The target is a type II toxin-antitoxin system HigB family toxin from an unclassified member of the Rhodospirillaceae.

Target sequence: MRVFNTQTLLAYGKDHAGSEQPFRELAKTLRDANWTSFEDVRKAYPPLRSVKGERVIFNVNGNEYRVVAAMDYTRKGVFIKFVGTHAEYDKIGPETVNQY

Starting binder sequence: MTKEELEKIIKSPEDIPEALKKAPKEEAGQVFVNIIRVMLKNFSVEEAYKAFDIAMDALAKLEEEGGYDVNFTSDESEEALNLLEEASQ

The predicted pose of the binder on its target:
């Protein structure tokens, strides 16, 4: 996939102890992927949720962090919209968040 | 960068990566959409679709190699796709 805002993921991982490698692995997985639908994402990254508007929520480092990404399966684009803790995620609307 | 500036720089789809390198990272989304407008004005719709892919790849590479995020969102991607779809009808 063509991934945008990956430096946001990597910087977040560096600022949060024990999460640098999990965020680096997510960024690599997104970059190396060639997904055509949510079902492809679900098969490759099982701890996953879908929301309206072709947005996907990734769990990172177990259930500690959430990443919201807008997906363009036709153009192979991934746009990071939110990165935060599980608690921070519970306070936002995943369908509309546009932090990045 | 304006459409007029981009028209002077872009003579073929192959010129797009260099044009994007010249753009401020804060303007990357605007420049992306303006590149598609220039392509639709001066070239075929098919070349404009090719330019979309070249420009997306170039922006993704700039982020990765530069170690920074560009100001390019799904909103600009959708705007450019809408221009291409309208022109192809």
């Amino acid at each position: 996939m063509r991934v945008f805002n990956t430096q946001t993921l990597l910087a977040y991982g560096k600022d949060h102890a024990g999460s640098e490698q999990p965020f680096r692995e997510l960024a690599k997985t997104l970059r190396d992927a060639n997904w055509t639908s949510f079902e492809d994402v679900r098969k490759a990254y099982p701890p996953l949720r879908s929301v309206k508007g072709e947005r996907v929520i990734f769990n990172v480092n177990g259930n500690e962090y959430r990443v919201v990404a807008a997906m363009d399966y036709t153009r192979k684009g991934v746009f990071i919209k939110f990165v935060g803790t599980h608690a921070e995620y519970d306070k936002i609307g995943p369908e509309t968040v546009n932090q990045y | 960068m304006t459409k007029e500036e981009l028209e002077k720089i872009i003579k073929s789809p192959e010129d797009i990566p260099e044009a994007l390198k010249k753009a401020p990272k804060e303007e990357a989304g605007q420049v992306f959409v303006n590149i598609i407008r220039v392509m639709l004005k001066n070239f075929s719709v098919e070349e404009a679709y090719k330019a979309f892919d070249i420009a997306m790849d170039a922006l993704a590479k700039l982020e990765e190699e530069g170690g920074y995020d560009v100001n390019f969102t799904s909103d600009e991607s959708e705007e450019a796709l809408n221009l291409l779809e309208e022109a192809s009808q």

All structures and binding effects described here were computed, not measured.

The first design made the edit D53H in the binder's fourth helix, where D53 formed salt bridges with the target's R2 and R75. By the model, this design was far less likely to bind than the starting sequence, and it had no reliable bound arrangement. Histidine is bulkier than aspartate and mostly uncharged at neutral pH, so the edit probably removed the negative charge that drew the arginines in.

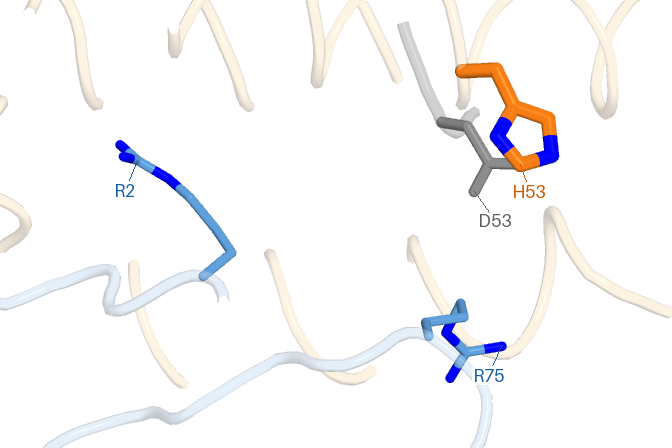
D53H beside the target's R2 and R75, with the old side chain in gray, the new one in orange and target residues in blue. These views use one predicted model apiece and draw its polar contacts as dashes; the text follows the consensus of the predictions, so the two can differ.

One turn along the same helix, M56W replaced a methionine that lay against the target's R2 and F4. The design underperformed badly in silico, and the model could not place it on the target with any certainty. Methionine can bend to fit between its neighbors, whereas tryptophan's large, rigid ring system may simply have had no room.

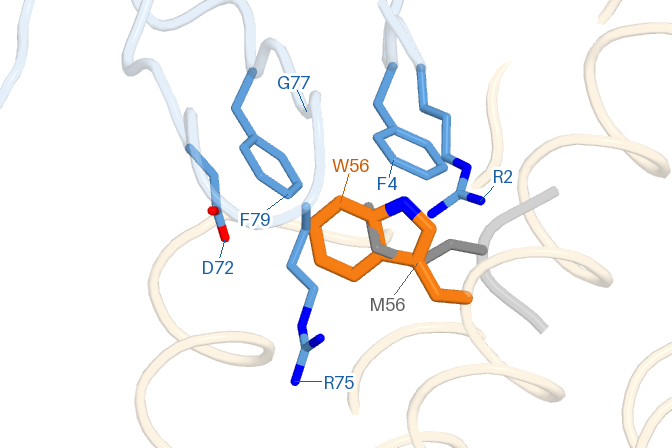
M56W with the target's R2, F4, D72, R75, G77 and F79.

F72T changed a residue in the binder's loop between the fourth and fifth helices. The phenylalanine there rested on the target's F4 and F79. This design came out far behind in the prediction, again without a dependable binding mode. Threonine is short and partly polar, and it probably left that aromatic patch poorly covered.

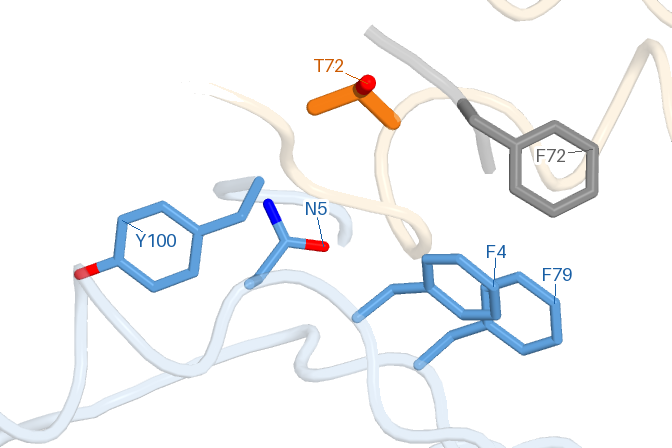
F72T, laid onto the earlier design's pose, with the target's F4, N5, F79 and Y100.

Back on the fourth helix, A60V enlarged an alanine that touched the target's F4. The edit was expected to enhance affinity, and this design became the current lead. V60 kept the contact with F4 and also reached the target's R2, suggesting that its extra methyl groups filled space the alanine had left open.

The surrounding contacts shifted too. The binder's Y49 settled against the target's R75, while L81 drew away from that arginine. The binder's E63 lost its hydrogen bond to the backbone of target N5, and E64 no longer packed against target R31.

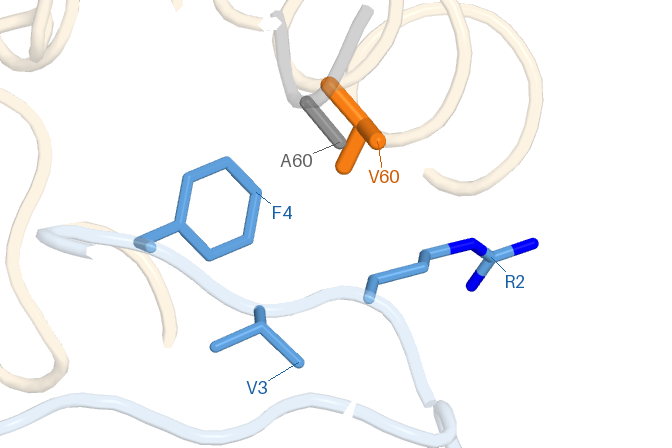
A60V next to the target's R2, V3 and F4.

I10V shortened an isoleucine in a loop near the binder's N-terminus, which had no lasting contact with the target. The design was about level with the current lead by the score, and the edit was not kept. Valine made no lasting contact either, as might be expected of a conservative change away from the interface.

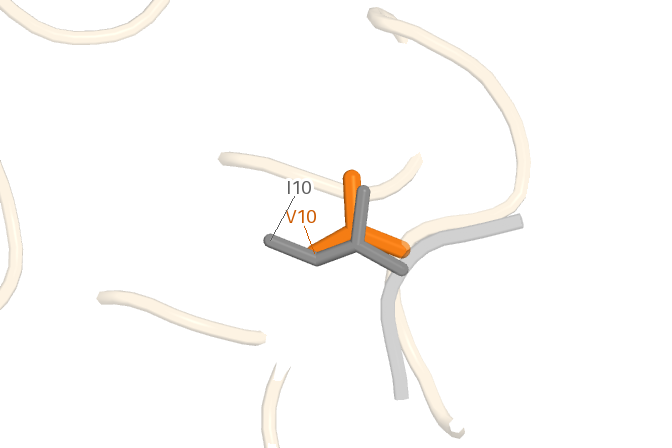
I10V, with no target residue near enough to be drawn.

F72Y added a hydroxyl to the binder's ring that sat against the target's F4 and F79. This was expected to reduce affinity sharply. Tyrosine still touched both phenylalanines, but nearby the binder's D69 lost its hydrogen bond to the backbone of target T6. The hydroxyl may have been awkward to accommodate in this hydrophobic spot, nudging the loop out of position.

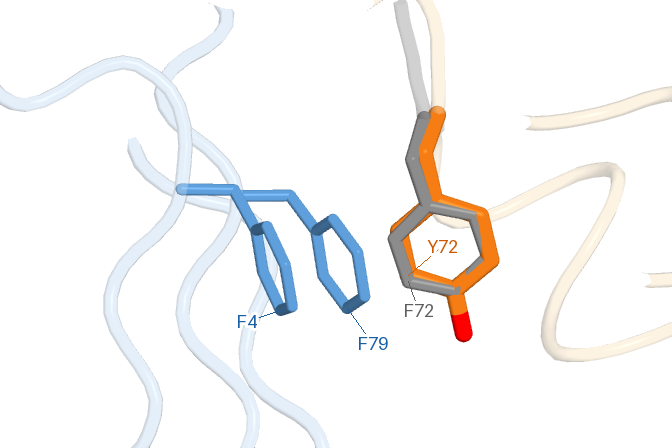
F72Y with the target's F4 and F79.

The next design combined G67N and D69Q in that same loop. G67 only grazed the target's Q7. D69 lay against the target's N5 and Q7, and it hydrogen-bonded to the backbone of T6, Q7 and T8 as well as to the T8 side chain. The pair proved far inferior to the current lead by the score.

N67 still only grazed Q7. Q69 touched N5 and hydrogen-bonded to N5 and T8, but the backbone bonds were gone. Elsewhere, the binder's E63 regained its bond to the N5 backbone and L81 returned to R75. The target's T6 to T8 begin a helix, where exposed backbone NH groups suit a short, negatively charged side chain. Losing that cap is a plausible cause, although replacing the flexible glycine could also have contributed.

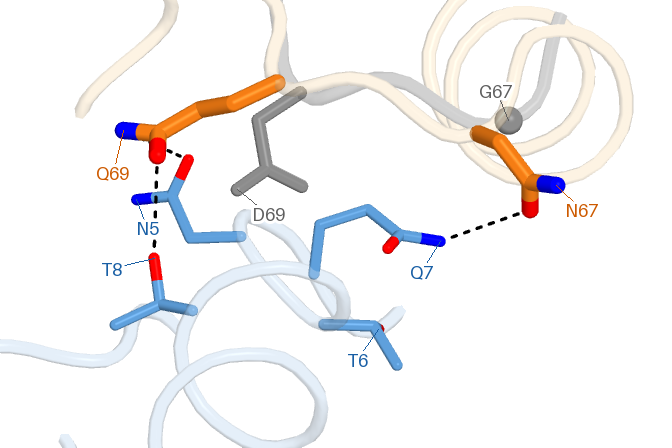
D69Q and G67N with the target's N5, T6, Q7 and T8.

L59Q and Y68F were also made together. The binder's L59, on the fourth helix, leaned on the target's F4, while Y68 in the loop only brushed the target's Q7. The model judged this design much less likely to bind and found no convincing placement for it. A polar glutamine beside F4 could have weakened the hydrophobic contact, or the tyrosine hydroxyl could have been supporting the loop. The paired edits left these possibilities unresolved.

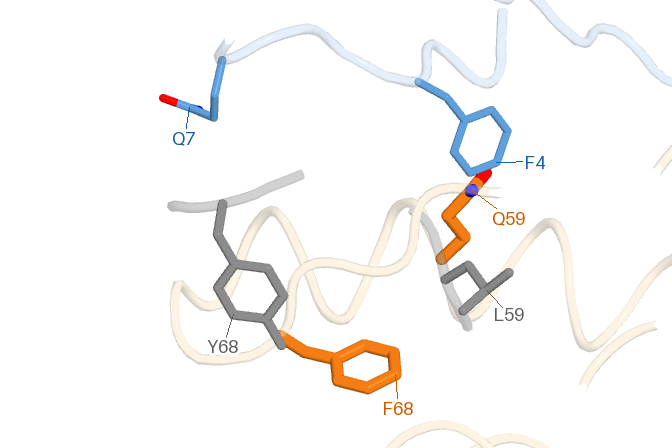
L59Q and Y68F, laid onto the earlier design's pose, with the target's F4 and Q7.

F52H swapped one ring for another on the fourth helix, where F52 lay against the target's R75. The design came out behind in the prediction. H52 still touched R75, and the binder's M56 gained a contact with that arginine as Y49 lost one. Phenylalanine's larger, less polar face is generally a better partner for a guanidinium group, which may explain the difference.

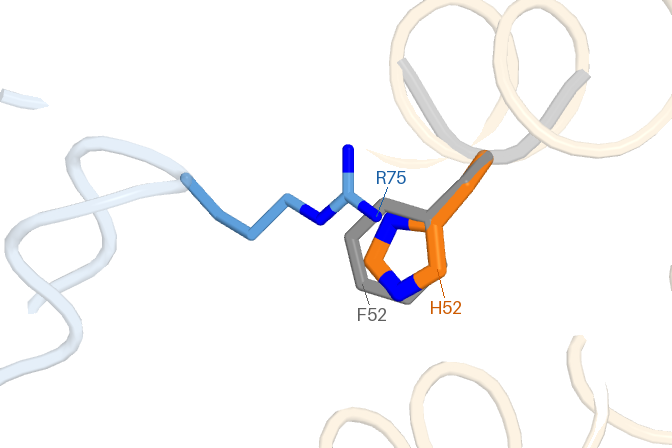
F52H beside the target's R75.

D53N exchanged the binder's aspartate, salt-bridged to the target's R2 and R75, for an amide of nearly the same shape. It underperformed the current lead in silico. N53 kept only a hydrogen bond to R2. Since neither asparagine nor histidine matched aspartate, the charge seemed to matter, and asparagine's closer shape may explain why its setback was the milder one.

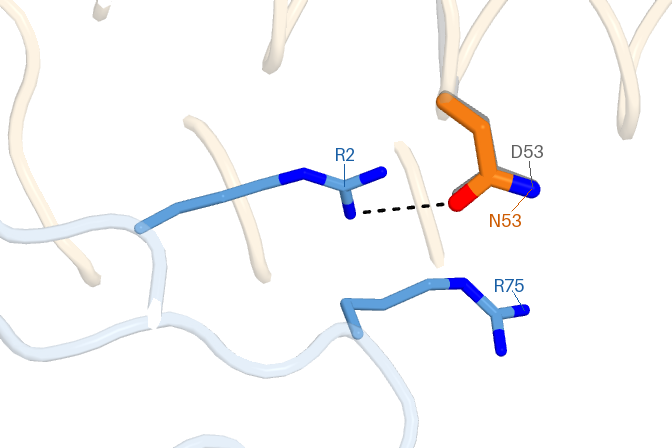
D53N with the target's R2 and R75.

I54V and E63S shortened two side chains on the fourth helix. I54 had no persistent target contact, and E63 in the current lead only skimmed the target's V3, F4 and N5. Together the edits were superior by the score, and both were carried forward in the current lead.

Neither V54 nor S63 held a contact with the target, and the binder's L59 stopped packing against F4. The contacts did not explain the gain, and neither edit could be credited alone.

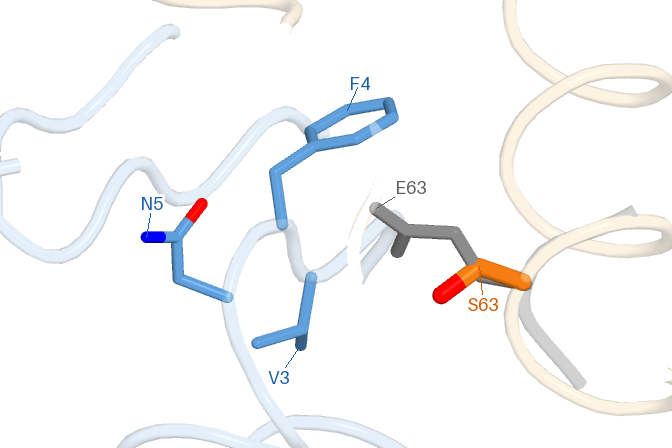
E63S near the target's V3, F4 and N5.

Y68N replaced the binder's loop tyrosine, which made only glancing contact with the target's Q7. By the model, the design was far less likely to bind. N68 brushed Q7 much as before, so the target contacts offered no explanation. One possibility is that tyrosine helped hold the loop in shape for neighboring D69. That would also fit the earlier design containing Y68F, though its second edit clouded the comparison.

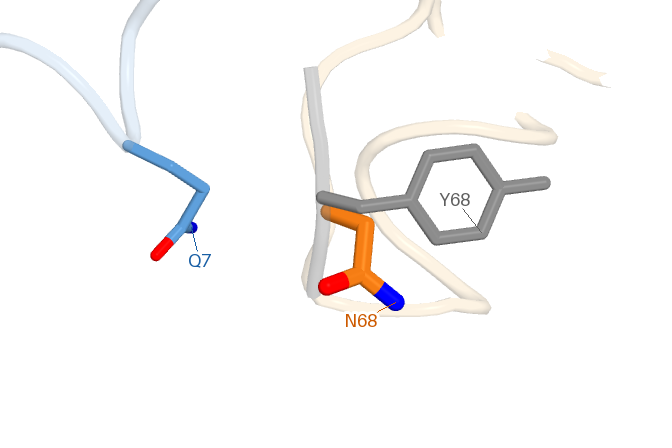
Y68N beside the target's Q7.

The following design paired D57M with L81V. D57, on the binder's fourth helix, formed a salt bridge with the target's R2, and L81, on the fifth helix, rested against the target's R75. The combination fell far behind in the prediction and yielded no trustworthy complex. Methionine cannot pair with arginine's charge, and valine has less reach than leucine, so either edit or both could have been responsible.

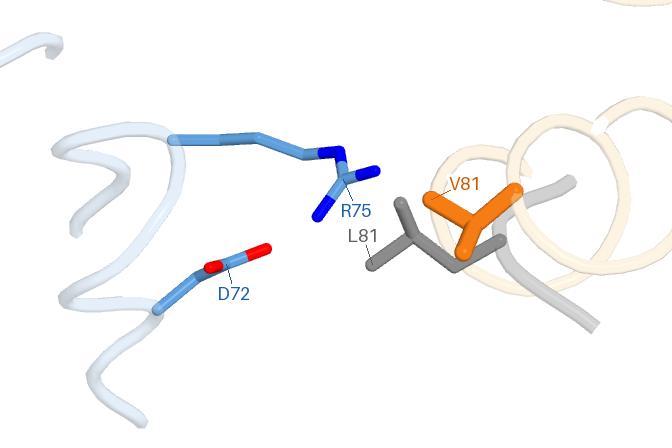
L81V with the target's D72 and R75.

S77N lengthened a serine on the binder's fifth helix that touched the target's F79. This design outperformed the current lead in silico and took its place. N77 stayed against F79 and added a hydrogen bond to the target's D72, while the binder's M56 picked up a contact with R75. The amide apparently had the reach to donate a hydrogen bond to a carboxylate that serine had not engaged.

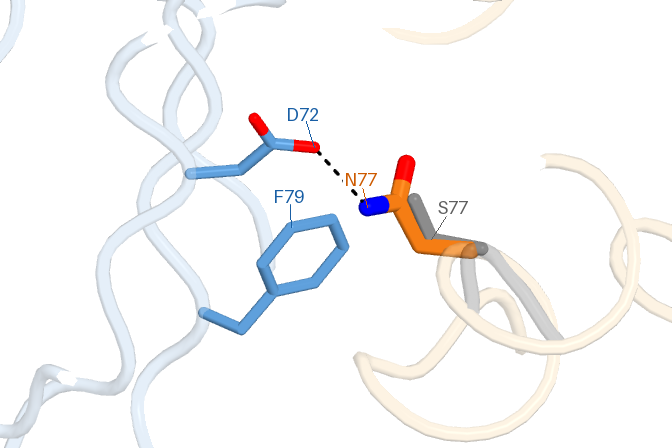
S77N with the target's D72 and F79.

D69H changed the binder's aspartate that hydrogen-bonded to the start of the target's T6 to T8 helix and lay against N5 and Q7. A large reduction in affinity was expected. H69 touched N5 but made none of the old hydrogen bonds. The binder's L59 returned to F4 and the backbone of its V70 bonded to N5, while E64 lost packing against R31. With glycine 67 untouched this time, the result pointed more directly to the lost helix cap.

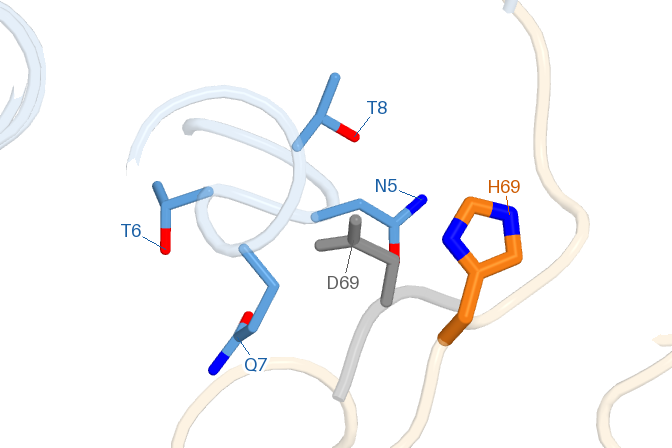
D69H with the target's N5, T6, Q7 and T8.

D69T was tried alongside D75E. The binder's D69 was again capping the target's helix, and D75, on the fifth helix, hydrogen-bonded to the target's N98. This design was greatly inferior by the score.

T69 retained only the contact with N5. E75 formed a salt bridge with the target's K81 in place of the N98 bond, and the binder's E64 again lost packing against R31. The two edits could not be separated, but threonine, like glutamine and histidine, failed to reproduce aspartate's backbone bonds, making that the likelier cause.

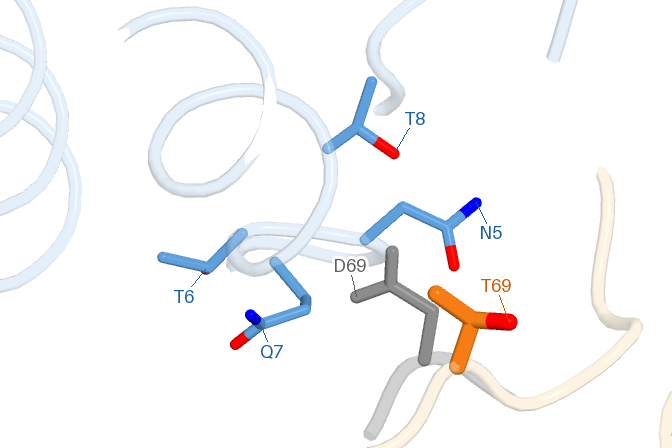
D69T with the target's N5, T6, Q7 and T8.

D75V put a small hydrophobic side chain in place of the binder's aspartate that hydrogen-bonded to the target's N98. The design came out ahead in the prediction and became the current lead. V75 had no sustained contact with the target, so no new interaction accounted for the gain. The N98 bond was apparently dispensable, perhaps because an exposed aspartate is about as well satisfied by water.

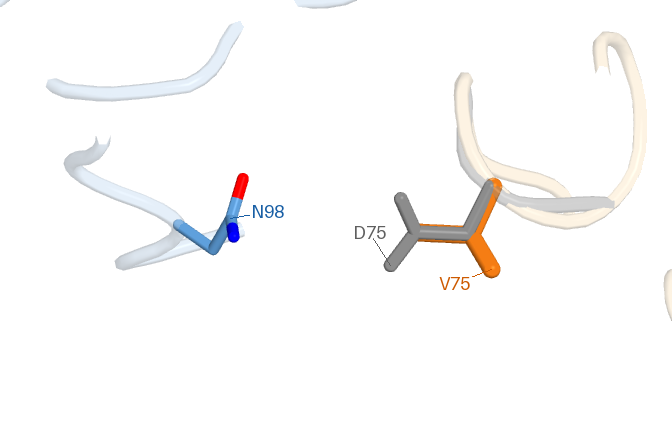
D75V near the target's N98.

F72L replaced the binder's ring against the target's F4 and F79 with an aliphatic side chain. The edit was expected to reduce affinity, though less severely than threonine or tyrosine had, and it was not kept. L72 still touched both target residues. Taken together, the variants suggested that this spot favors a bulky, wholly nonpolar side chain, with a flat ring fitting best.

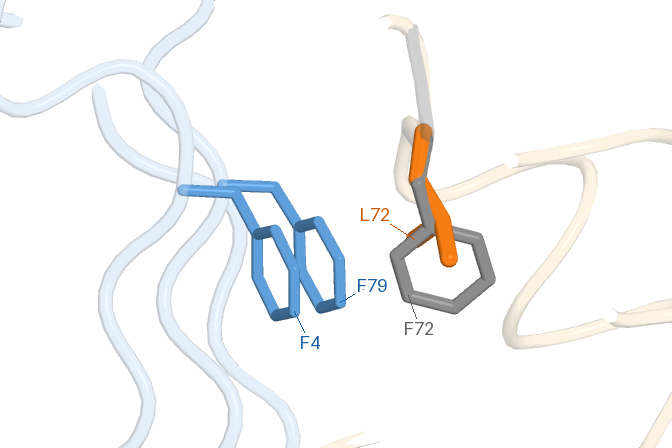
F72L with the target's F4 and F79.

The best design overall carried I54V, A60V, E63S, D75V and S77N. By the model, it was far more likely to bind than the starting sequence, and its interface was predicted with confidence.

Final binder sequence: MTKEELEKIIKSPEDIPEALKKAPKEEAGQVFVNIIRVMLKNFSVEEAYKAFDVAMDALVKLSEEGGYDVNFTSVENEEALNLLEEASQ

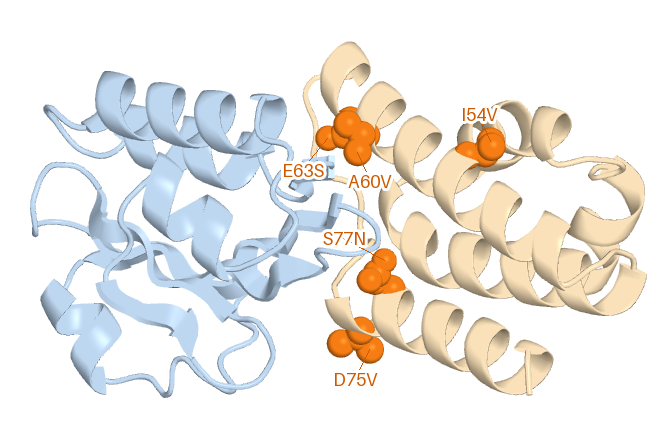
The final complex, with the target in pale blue, the binder in pale orange and the side chains that differ from the start as orange spheres.

For this target, the predictions favor a binder that covers the aromatic patch of F4 and F79 with well-fitted nonpolar side chains. On the binder, that means phenylalanine at 72, flexible methionine at 56 and valine rather than alanine at 60. They also favor negative charge facing the target's R2 and R75, supplied by the binder's D53 and D57, with the clearest evidence for D53. The binder's F52 provides an aromatic face for R75, helped by L81 and a backbone hydrogen bond from Y49.

Around this core, the predictions favor aspartate at binder position 69 to cap the target's T6 to T8 helix, tyrosine beside it at 68, and asparagine at 77 to reach the target's D72. The final model also kept the binder's E64 paired with the target's R31 and its S74 hydrogen-bonded to the target's K81, though neither position was edited.

The changes to avoid, by these predictions, are removing the charge at binder positions 53 or 69, putting a side chain as bulky as tryptophan at 56, and making 52 or 72 smaller or more polar. Peripheral hydrogen bonds appear less essential, since the designs advanced while giving up those made by the binder's E63 and D75.